Single-residue changes in a nanobody designed against translation initiation factor IF-3

The target is translation initiation factor IF-3 from Pseudomonadota.

Target sequence: MEEFAIAIRRGRGRPQQPEAPKDRINKAITGTPEVRLIDAEGEQAGVVSIQDALAQAADAGLDLVEITAKANPPVCKIMDYGKYLYQQQKKQHEAKKKQKQVQLKEVKFRPGTEEGDYQVKLRNLVKFLEKGDRVKVTIWFRGREITHKELGLKVLERVRDDIQEFGTVEQMPKMEGRQMQMMVAPIKKK

Starting nanobody, numbered sequentially along the chain: EVQLVESGGGLVQPGGSLRLSCTTSTSLSSILQVGWYRQAPGKQRELVASIFDGDPTFYADSMKGRFTISRDNARNTVFLEMNNLTTEDTAVYYCNARVAASDDSSQDYWGQGTQVTVSS

The two are predicted to dock like this:
């Protein structure tokens, strides 16, 4: 804990993002006797030996590229590595041009939310939707409130009706643990 | 940096269905690979399904035919439809995105997970 706090205080120039591992291709794919192979046509060829995967890539005049190292076995695809590199650069360039952080907001209600509190929270929910944010609308059940799930559902159904001009329900109300959740996305501005 | 938010988990009876959603903070078209993993209590995290570069879908053998991964680029959302669920599918499900970091490297980002519980 203390080491973590000290690292934070030394400044904001310590991001660890440049530690991304290099892509592995062809013979650089080591440490696994087998891979899940996606062939040049995009079809799953199943689990094959690394030797067979390399041979298939060579026969096609292409490369074997590891695309999911964290899978067991790793997933590899036969493709033109040069084309892959070009596509990665293009995607990074397009991502910078279109960089838009999708924000997910949360608005919490109680099963017995009073009308005044309801209106305040509804106003905040509408404001988030007007800003283009997605909103998770939750009912938190505390103690014996869990025996009155129907009250929570009624609140969420009311919210759905009240926001229909501003947003669309992407996920209908569902229980997740001790919470009832509904997801709402904004309606696009004309 | 990419943020991923999962939703749609919950309690379901055996034979039931669920649809998980993963909303990304950046355009799906700029993400090299998106996928779903799961981790049951006491087990290692395992791949469930993935989409590489928007074209190939990939499924673990035990999920083939029951689970379907899909994406909605307009909404920056990846879905996992799970059908005919059994108690063995009980796990925390994680969304993963692989994004290019440099010409020859990529970075994984993970969501916080959503709990799926299948019990009678």
């Amino acid at each position: 804990m203390e080491e973590f706090a000290i690292a934070i205080r030394r400044g904001r120039g310590r991001p660890q993002q440049p530690e991304a591992p290099k892509d592995r291709i062809n013979k650089a794919i080591t440490g696994t006797p087998e891979v899940r192979l996606i062939d040049a046509e995009g079809e799953q060829a199943g689990v094959v030996s690394i030797q067979d995967a390399l041979a298939q890539a060579a026969d096609a005049g292409l490369d074997l590229v590891e695309i999911t190292a964290k899978a067991n076995p790793p997933v590899c695809k036969i493709m033109d590595y040069g084309k892959y590199l070009y596509q990665q650069q293009k995607k990074q360039h397009e991502a910078k041009k279109k960089q838009k952080q999708v924000q997910l907001k949360e608005v919490k209600f109680r099963p017995g939310t009073e009308e005044g509190d309801y209106q305040v929270k509804l106003r905040n929910l509408v404001k988030f939707l007007e800003k283009g944010d997605r909103v998770k609308v939750t009912i938190w059940f505390r103690g014996r409130e869990i025996t009155h799930k129907e009250l929570g559902l009624k609140v969420l159904e009311r919210v759905r009706d009240d926001i229909q001009e501003f947003g669309t329900v992407e996920q209908m109300p569902k229980m997740e643990g001790r919470q009832m959740q509904m997801m709402v996305a904004p309606i696009k501005k004309k | 940096e990419v943020q991923l938010v999962e939703s749609g988990g919950g309690l379901v009876q055996p034979g039931g269905s669920l649809r998980l959603s993963c909303t990304t903070s950046t355009s799906l078209s700029s993400i090299l690979q998106v996928g779903w993993y799961r981790q049951a209590p006491g087990k290692q995290r395992e791949l469930v399904a993935s989409i590489f570069d928007g074209d190939p879908t990939f499924y673990a053998d035990s999920m083939k035919g029951r689970f379907t991964i899909s994406r909605d680029n307009a909404r920056n959302t990846v879905f996992l439809e799970m059908n005919n669920l059994t108690t063995e599918d009980t796990a925390v499900y994680y969304c993963n995105a692989r994004v290019a970091a440099s010409d020859d490297s990529s970075q994984d980002y993970w969501g916080q997970g959503t709990q799926v519980t299948v019990s009678s």

All structures and effects on binding described here came from a predictive model, and none was measured in the laboratory.

1. Modeling suggested that, upon changing Ser106 to Phe in CDR3, the binder lost affinity for the target. Ser106 had made a main-chain hydrogen bond with Pro21 in a target loop. Phenylalanine has the same backbone groups, so its bulky ring may have been the obstacle, but the mutant could not be placed reliably enough to tell.

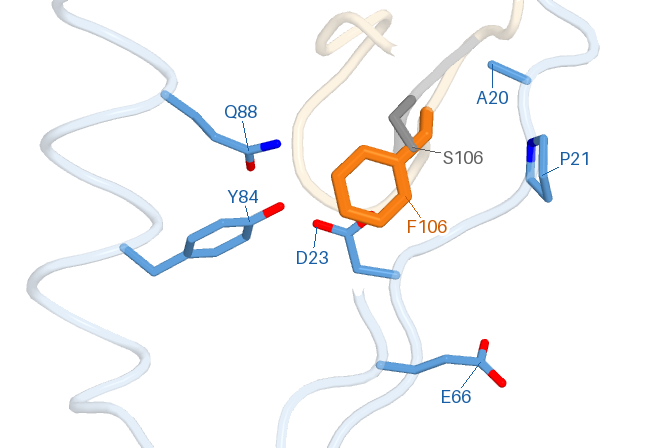
Ser106 to Phe, overlaid on the earlier pose near target Ala20, Pro21 and Asp23, with the old side chain gray, the new one orange and target residues blue. The close-ups each come from a single predicted structure, whose polar contacts are dashed; some don't hold up in repeat predictions, and the text doesn't count them.

2. Changing Asp53 to Ser in CDR2 was predicted to reduce affinity relative to the template, the best design so far. Asp53 had formed a salt bridge with Lys91 on the target's helix, which a short, neutral serine cannot do. Losing that pairing plausibly explained why no dependable binding mode emerged.

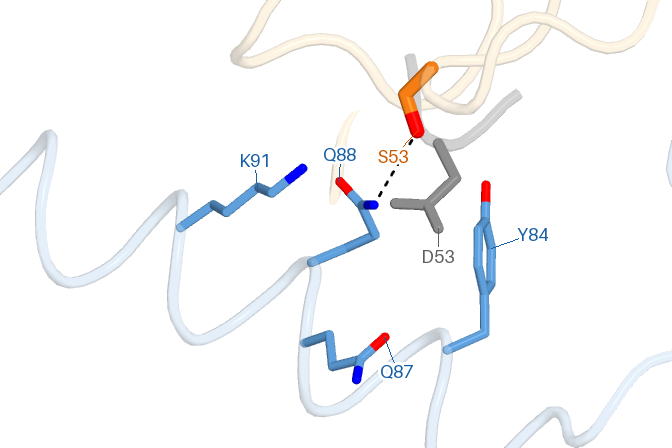
Asp53 to Ser, with target Tyr84, Gln87, Gln88 and Lys91.

3. Predicted binding strength for the Ser29 to Gly mutant, in CDR1, seemed level with the template's. Serine had only grazed target Lys91, and glycine lay just as loosely against Gln88 and Lys91. The binder shifted: its Leu47 gained packing on target Thr68 and its Arg98 a hydrogen bond to the backbone of target Glu66, while its Ser30 left target Ala95. These effects may have cancelled, and Ser29 was kept.

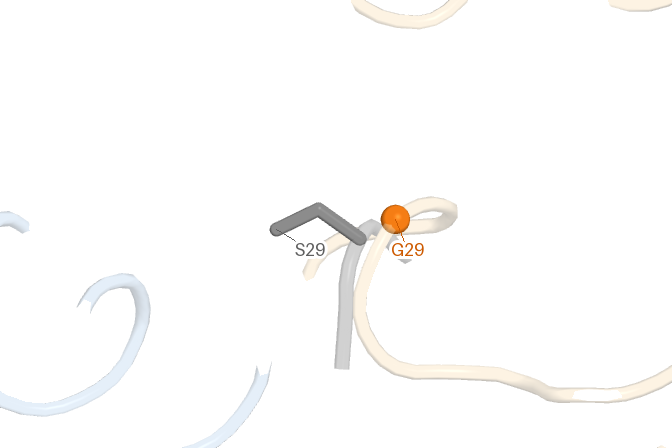
Ser29 to Gly, with no target residue near enough to be drawn.

4. Following the change of Asp53 to Glu, computed affinity fell below the template's. Glutamate kept the charge that had paired with target Lys91, yet the model found no convincing arrangement for the complex. I inferred that charge alone was insufficient here and that the extra methylene was unwelcome.

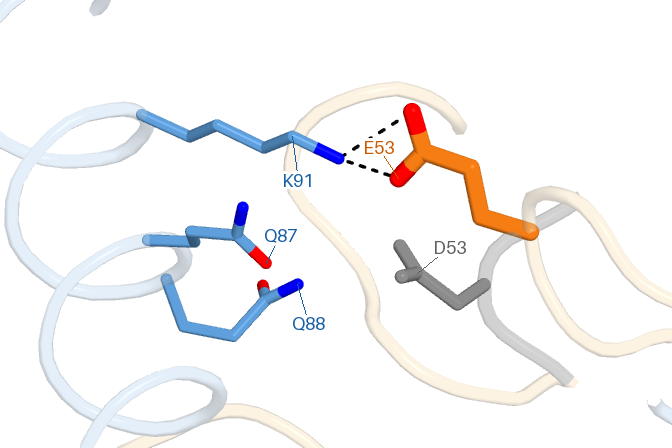
Asp53 to Glu, with target Gln87, Gln88 and Lys91.

5. Per the model, changing Ile31 to Arg in CDR1 probably lowered affinity. The isoleucine had made only glancing contact with target Lys91, and the mutant's position on the target was uncertain. A long cationic side chain may have been repelled by this lysine-rich stretch of helix.

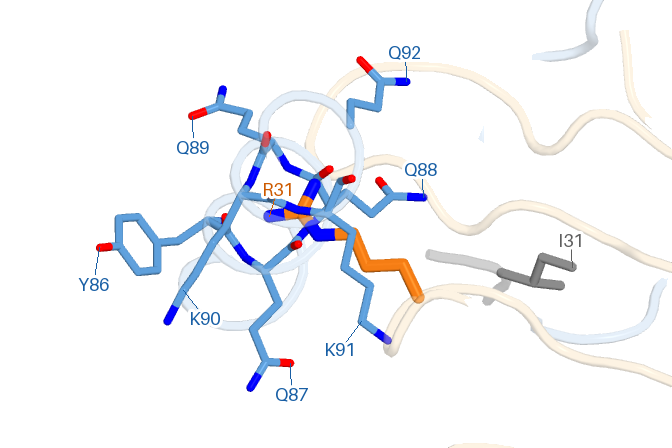
Ile31 to Arg, overlaid on the earlier pose beside target residues Tyr86 through Gln92.

6. Changing Phe52 to Asp in CDR2 left the binder's predicted hold looser than the template's. The ring had packed against target Ile67, Lys77 and Met79 on the strands and Tyr84 on the helix. A small carboxylate cannot cover that largely nonpolar patch and is costly to bury, even near a lysine. This was the likely reason the mutant had no well-defined pose.

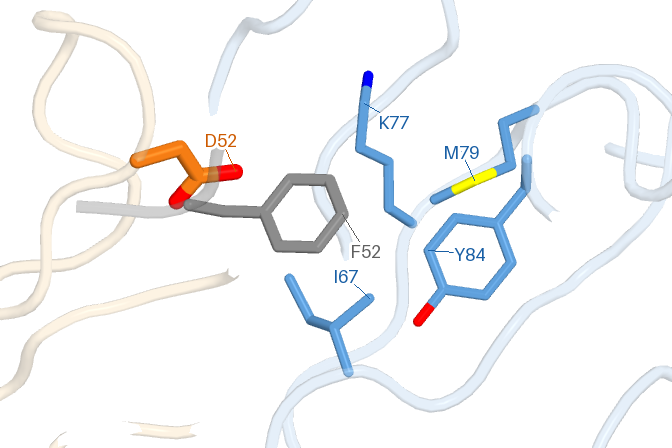
Phe52 to Asp, overlaid on the earlier pose with target Ile67, Lys77, Met79 and Tyr84.

7. Modeling suggested that, with Ala101 changed to Trp in CDR3, the binder lost affinity. The alanine had just brushed target Ala20 and Gln92. No trustworthy complex was obtained with tryptophan, perhaps because the indole did not fit between the target's loop and helix, or because it altered the shape of CDR3.

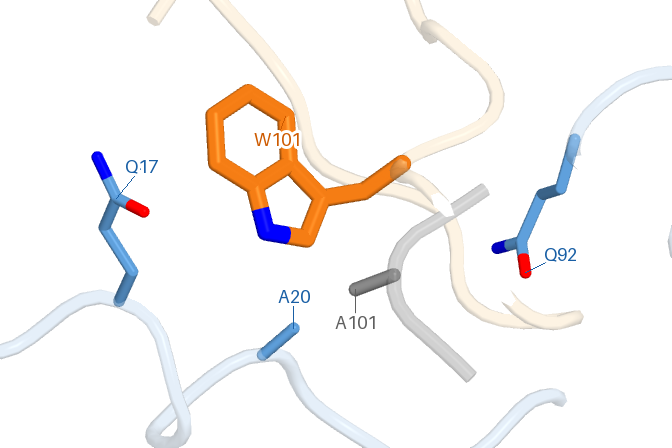
Ala101 to Trp, overlaid on the earlier pose with target Gln17, Ala20 and Gln92.

8. The change of Ala100 to Ile, also in CDR3, was predicted to reduce affinity. Ala100 had nestled against Gln88 and Gln92 of the target helix, with its backbone hydrogen-bonded to Gln92. The mutant did not dock convincingly, and I suspected that a larger, branched side chain prevented such a close approach.

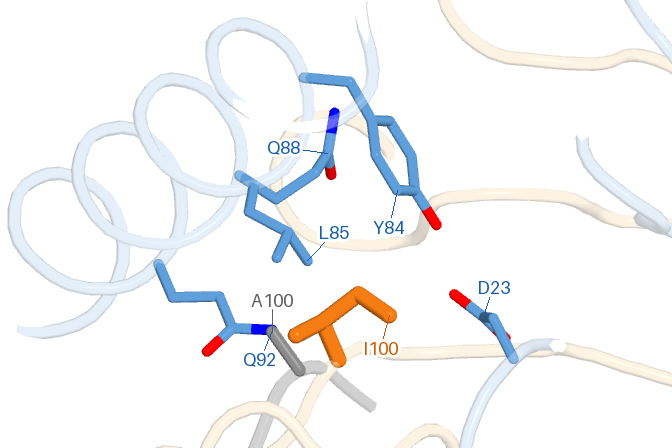
Ala100 to Ile, with target Tyr84, Leu85, Gln88 and Gln92.

9. Computed binding strength for the Arg98 to Ser mutant, in CDR3, seemed lower than the template's. The arginine had reached across to donate a hydrogen bond to the backbone of target Ile67. Serine was presumably too short to replace it, and the model could no longer settle on an orientation.

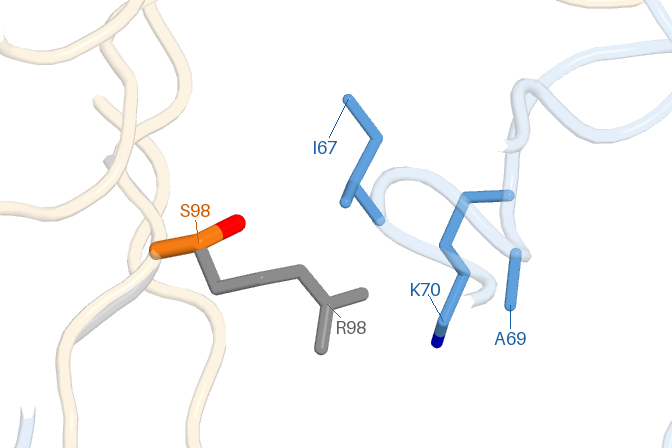
Arg98 to Ser, overlaid on the earlier pose with target Ile67, Ala69 and Lys70.

10. After Phe52 was changed to Arg, predicted affinity decreased. The ring's packing on target Ile67, Lys77, Met79 and Tyr84 again gave way to an unreliable pose. Arginine has ample length, but it would bring a positive charge close to Lys77. Since residues of either charge fared worse, the patch appeared to prefer a nonpolar partner.

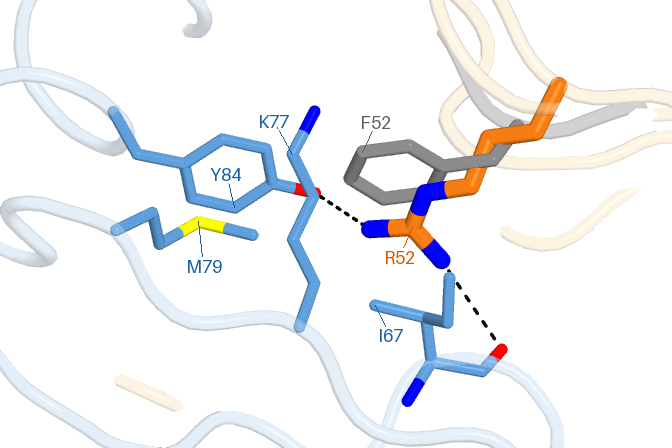
Phe52 to Arg, with target Ile67, Lys77, Met79 and Tyr84.

11. According to the model, changing Ala100 to Val probably lowered affinity. As with isoleucine, no credible interface replaced the alanine's snug fit against target Gln88 and Gln92. Both substitutes branch at the beta carbon, so either bulk or backbone preference could have been responsible.

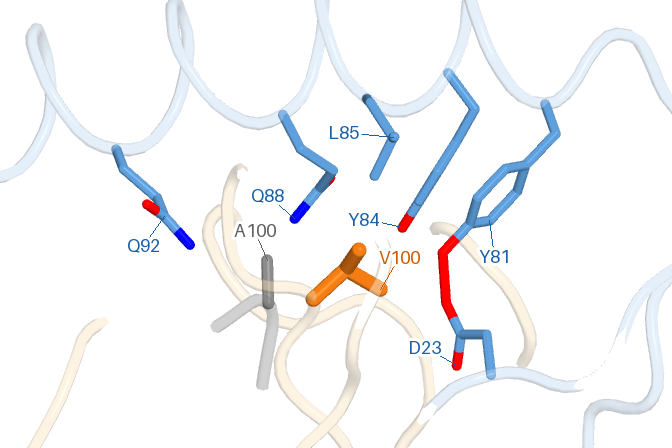
Ala100 to Val, with target Tyr84, Leu85, Gln88 and Gln92.

12. Changing Pro56 to Val in CDR2 left the modelled hold tighter than the template's. Proline had scarcely reached target Gly42, whereas valine packed against Ile38 on a target strand. This pairing of aliphatic side chains apparently outweighed the loss of packing between binder Ser30 and target Ala95, and between binder Ala100 and target Gln88. Freeing the backbone from the proline ring may also have helped. This mutant became the template.

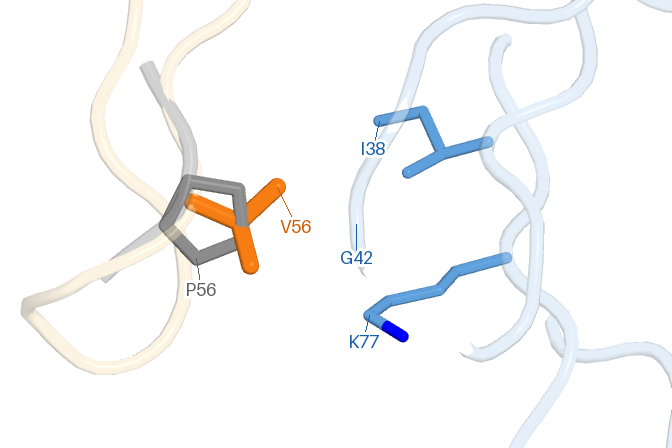
Pro56 to Val, with target Ile38, Gly42 and Lys77.

13. Modeling suggested that, upon changing Leu32 to Arg in CDR1, the binder gained a great deal of affinity. Leucine had rested on Tyr84 and Gln88 of the target helix, while arginine formed a salt bridge with Asp23 in a target loop. The backbone of binder Tyr59 also gained a hydrogen bond to target Gln44. Reaching a complementary charge seemed to be worth more than the leucine's packing. The new template carried both Arg32 and Val56.

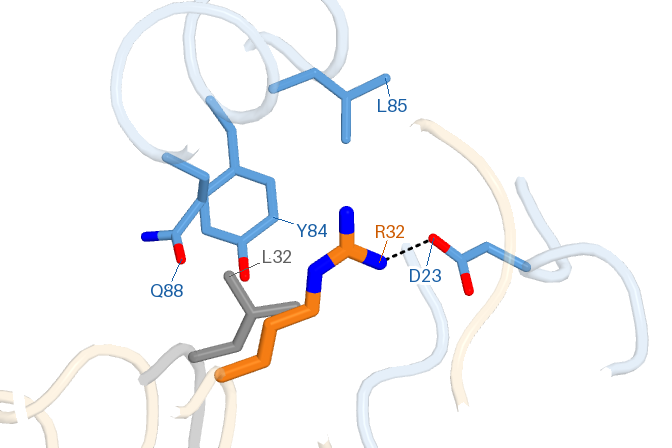
Leu32 to Arg, with target Asp23, Tyr84, Leu85 and Gln88.

14. Changing Ser105 to Arg in CDR3 was predicted to leave affinity about the same. Serine had packed on target Ala20. Arginine lay along the target loop from Glu19 to Lys22, forming a salt bridge with Glu19 and a hydrogen bond to the Ala20 backbone. Elsewhere, binder Arg32 gained packing on target Tyr84, binder Val5 on target Leu104, and the backbone of binder Ser106 bonded to target Asp23. However, the new charge sat close to target Lys22, and repulsion may have offset these gains. Ser105 stayed.

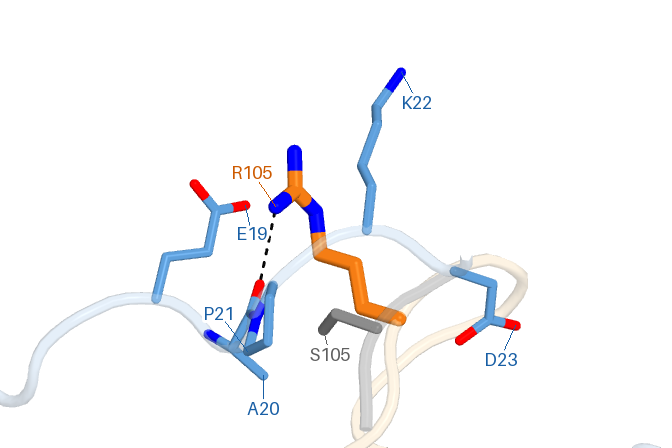
Ser105 to Arg, with target residues Glu19 through Asp23.

15. Predicted binding strength for the Tyr59 to Gln mutant, in CDR2, seemed level with the template's. Tyr59 had hydrogen-bonded to target Gln44 through its backbone, whereas glutamine made only faint contact with target Arg36 and Gln44. Neither the ring nor that bond appeared essential, and the template was unchanged.

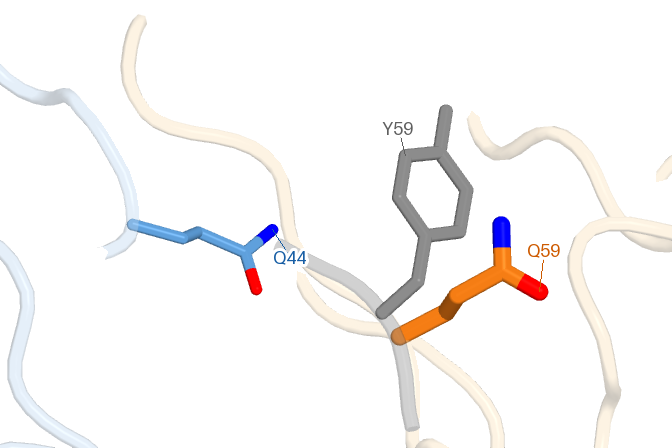
Tyr59 to Gln, with target Gln44.

16. With Ser105 changed to Asn, computed affinity decreased relative to the template. Asparagine lost the serine's contact with target Ala20 and found no lasting replacement. The binder also moved, losing the salt bridge from its Asp104 to target Lys22 and the packing of its Tyr37 on target Lys70 and its Phe58 on target Gln44. Size alone was an unlikely cause, since arginine had been tolerated. Asparagine may instead have unsettled CDR3 without offering compensating contacts.

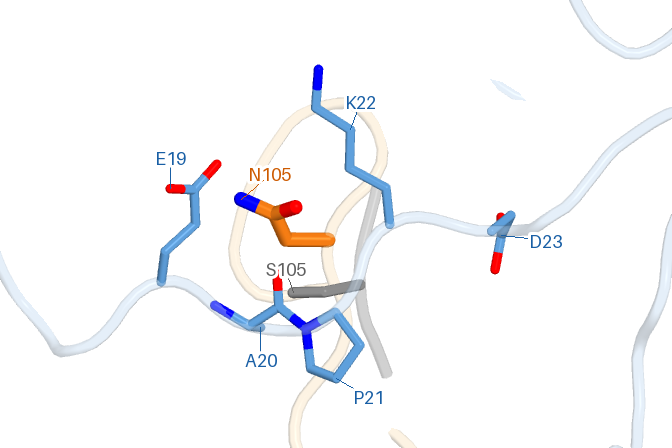
Ser105 to Asn, with target residues Glu19 through Asp23.

17. Per the model, changing Asp53 to Glu, this time alongside Arg32 and Val56, probably lowered affinity. Glutamate preserved both the aspartate's hydrogen bond to target Gln88 and its salt bridge with target Lys91. Binder Phe58 lost its packing on target Ile38, although binder Arg32 gained contact with target Tyr84 and the backbone of binder Ser106 bonded to target Asp23. The longer side chain may have nudged CDR2 away from the strands, but the contacts did not fully explain the result. Asp53 was retained.

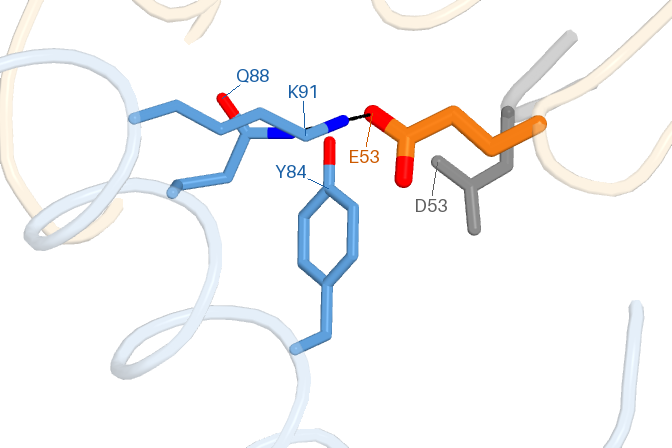
Asp53 to Glu, with the old binder overlaid on the new pose, beside target Tyr84, Gln88 and Lys91.

18. Changing Gln107 to Ile in CDR3 left the predicted hold tighter than the template's. Glutamine had only skimmed target Pro18 and Ala20, and isoleucine made no persistent contact with the target, so the contacts did not account for the gain. An effect on the conformation of CDR3 was possible. The change was carried forward.

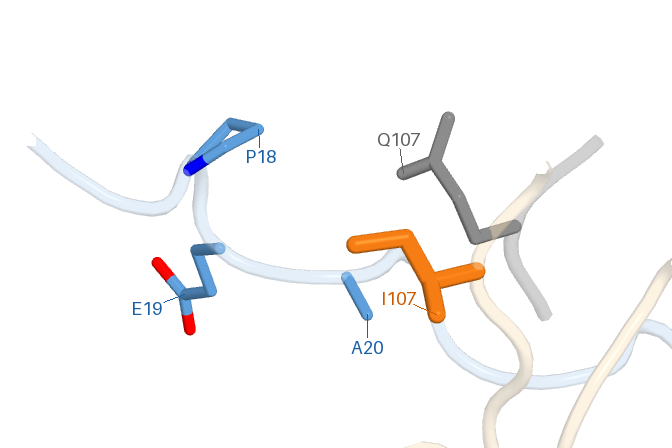
Gln107 to Ile, with target Pro18, Glu19 and Ala20.

The best design combined Leu32 to Arg, Pro56 to Val and Gln107 to Ile. It was predicted to bind far better than the starting nanobody, with moderate confidence in the modelled interface.

Final sequence: EVQLVESGGGLVQPGGSLRLSCTTSTSLSSIRQVGWYRQAPGKQRELVASIFDGDVTFYADSMKGRFTISRDNARNTVFLEMNNLTTEDTAVYYCNARVAASDDSSIDYWGQGTQVTVSS

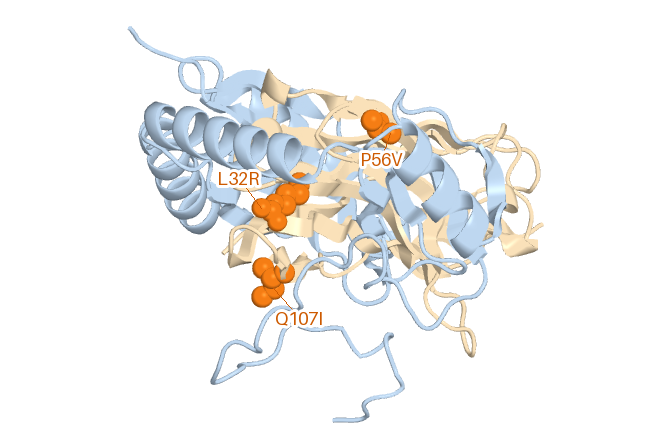
The final complex, with the target pale blue, the binder pale orange and the side chains that differ from the start as orange spheres.

On the target's strands, the predictions favored nonpolar coverage: an aromatic ring at binder position 52 against target Ile67, Lys77, Met79 and Tyr84, and a compact aliphatic side chain at 56 against target Ile38. Binder Phe58, which was never changed, extended this packing to target Thr68 and Val75.

Around that core, the predictions favored polar side chains of suitable reach: aspartate at binder position 53 for target Gln88 and Lys91, and arginine at 98 for the backbone of target Ile67. Arginine at 32 brought the largest predicted gain, although its salt bridge to target Asp23 was not among the final model's steady contacts. Binder Asp61, Asp104 and Asp108 paired with target Arg36, Lys22 and Lys70, respectively, but their importance was untested. Isoleucine at binder position 107 was favored without an evident partner.

The predictions disfavored a charge at binder position 52, serine or glutamate at 53, serine at 98, arginine at 31 and asparagine at 105. They also favored keeping binder positions 100, 101 and 106 small, since every branched or aromatic replacement tried there was predicted to weaken binding.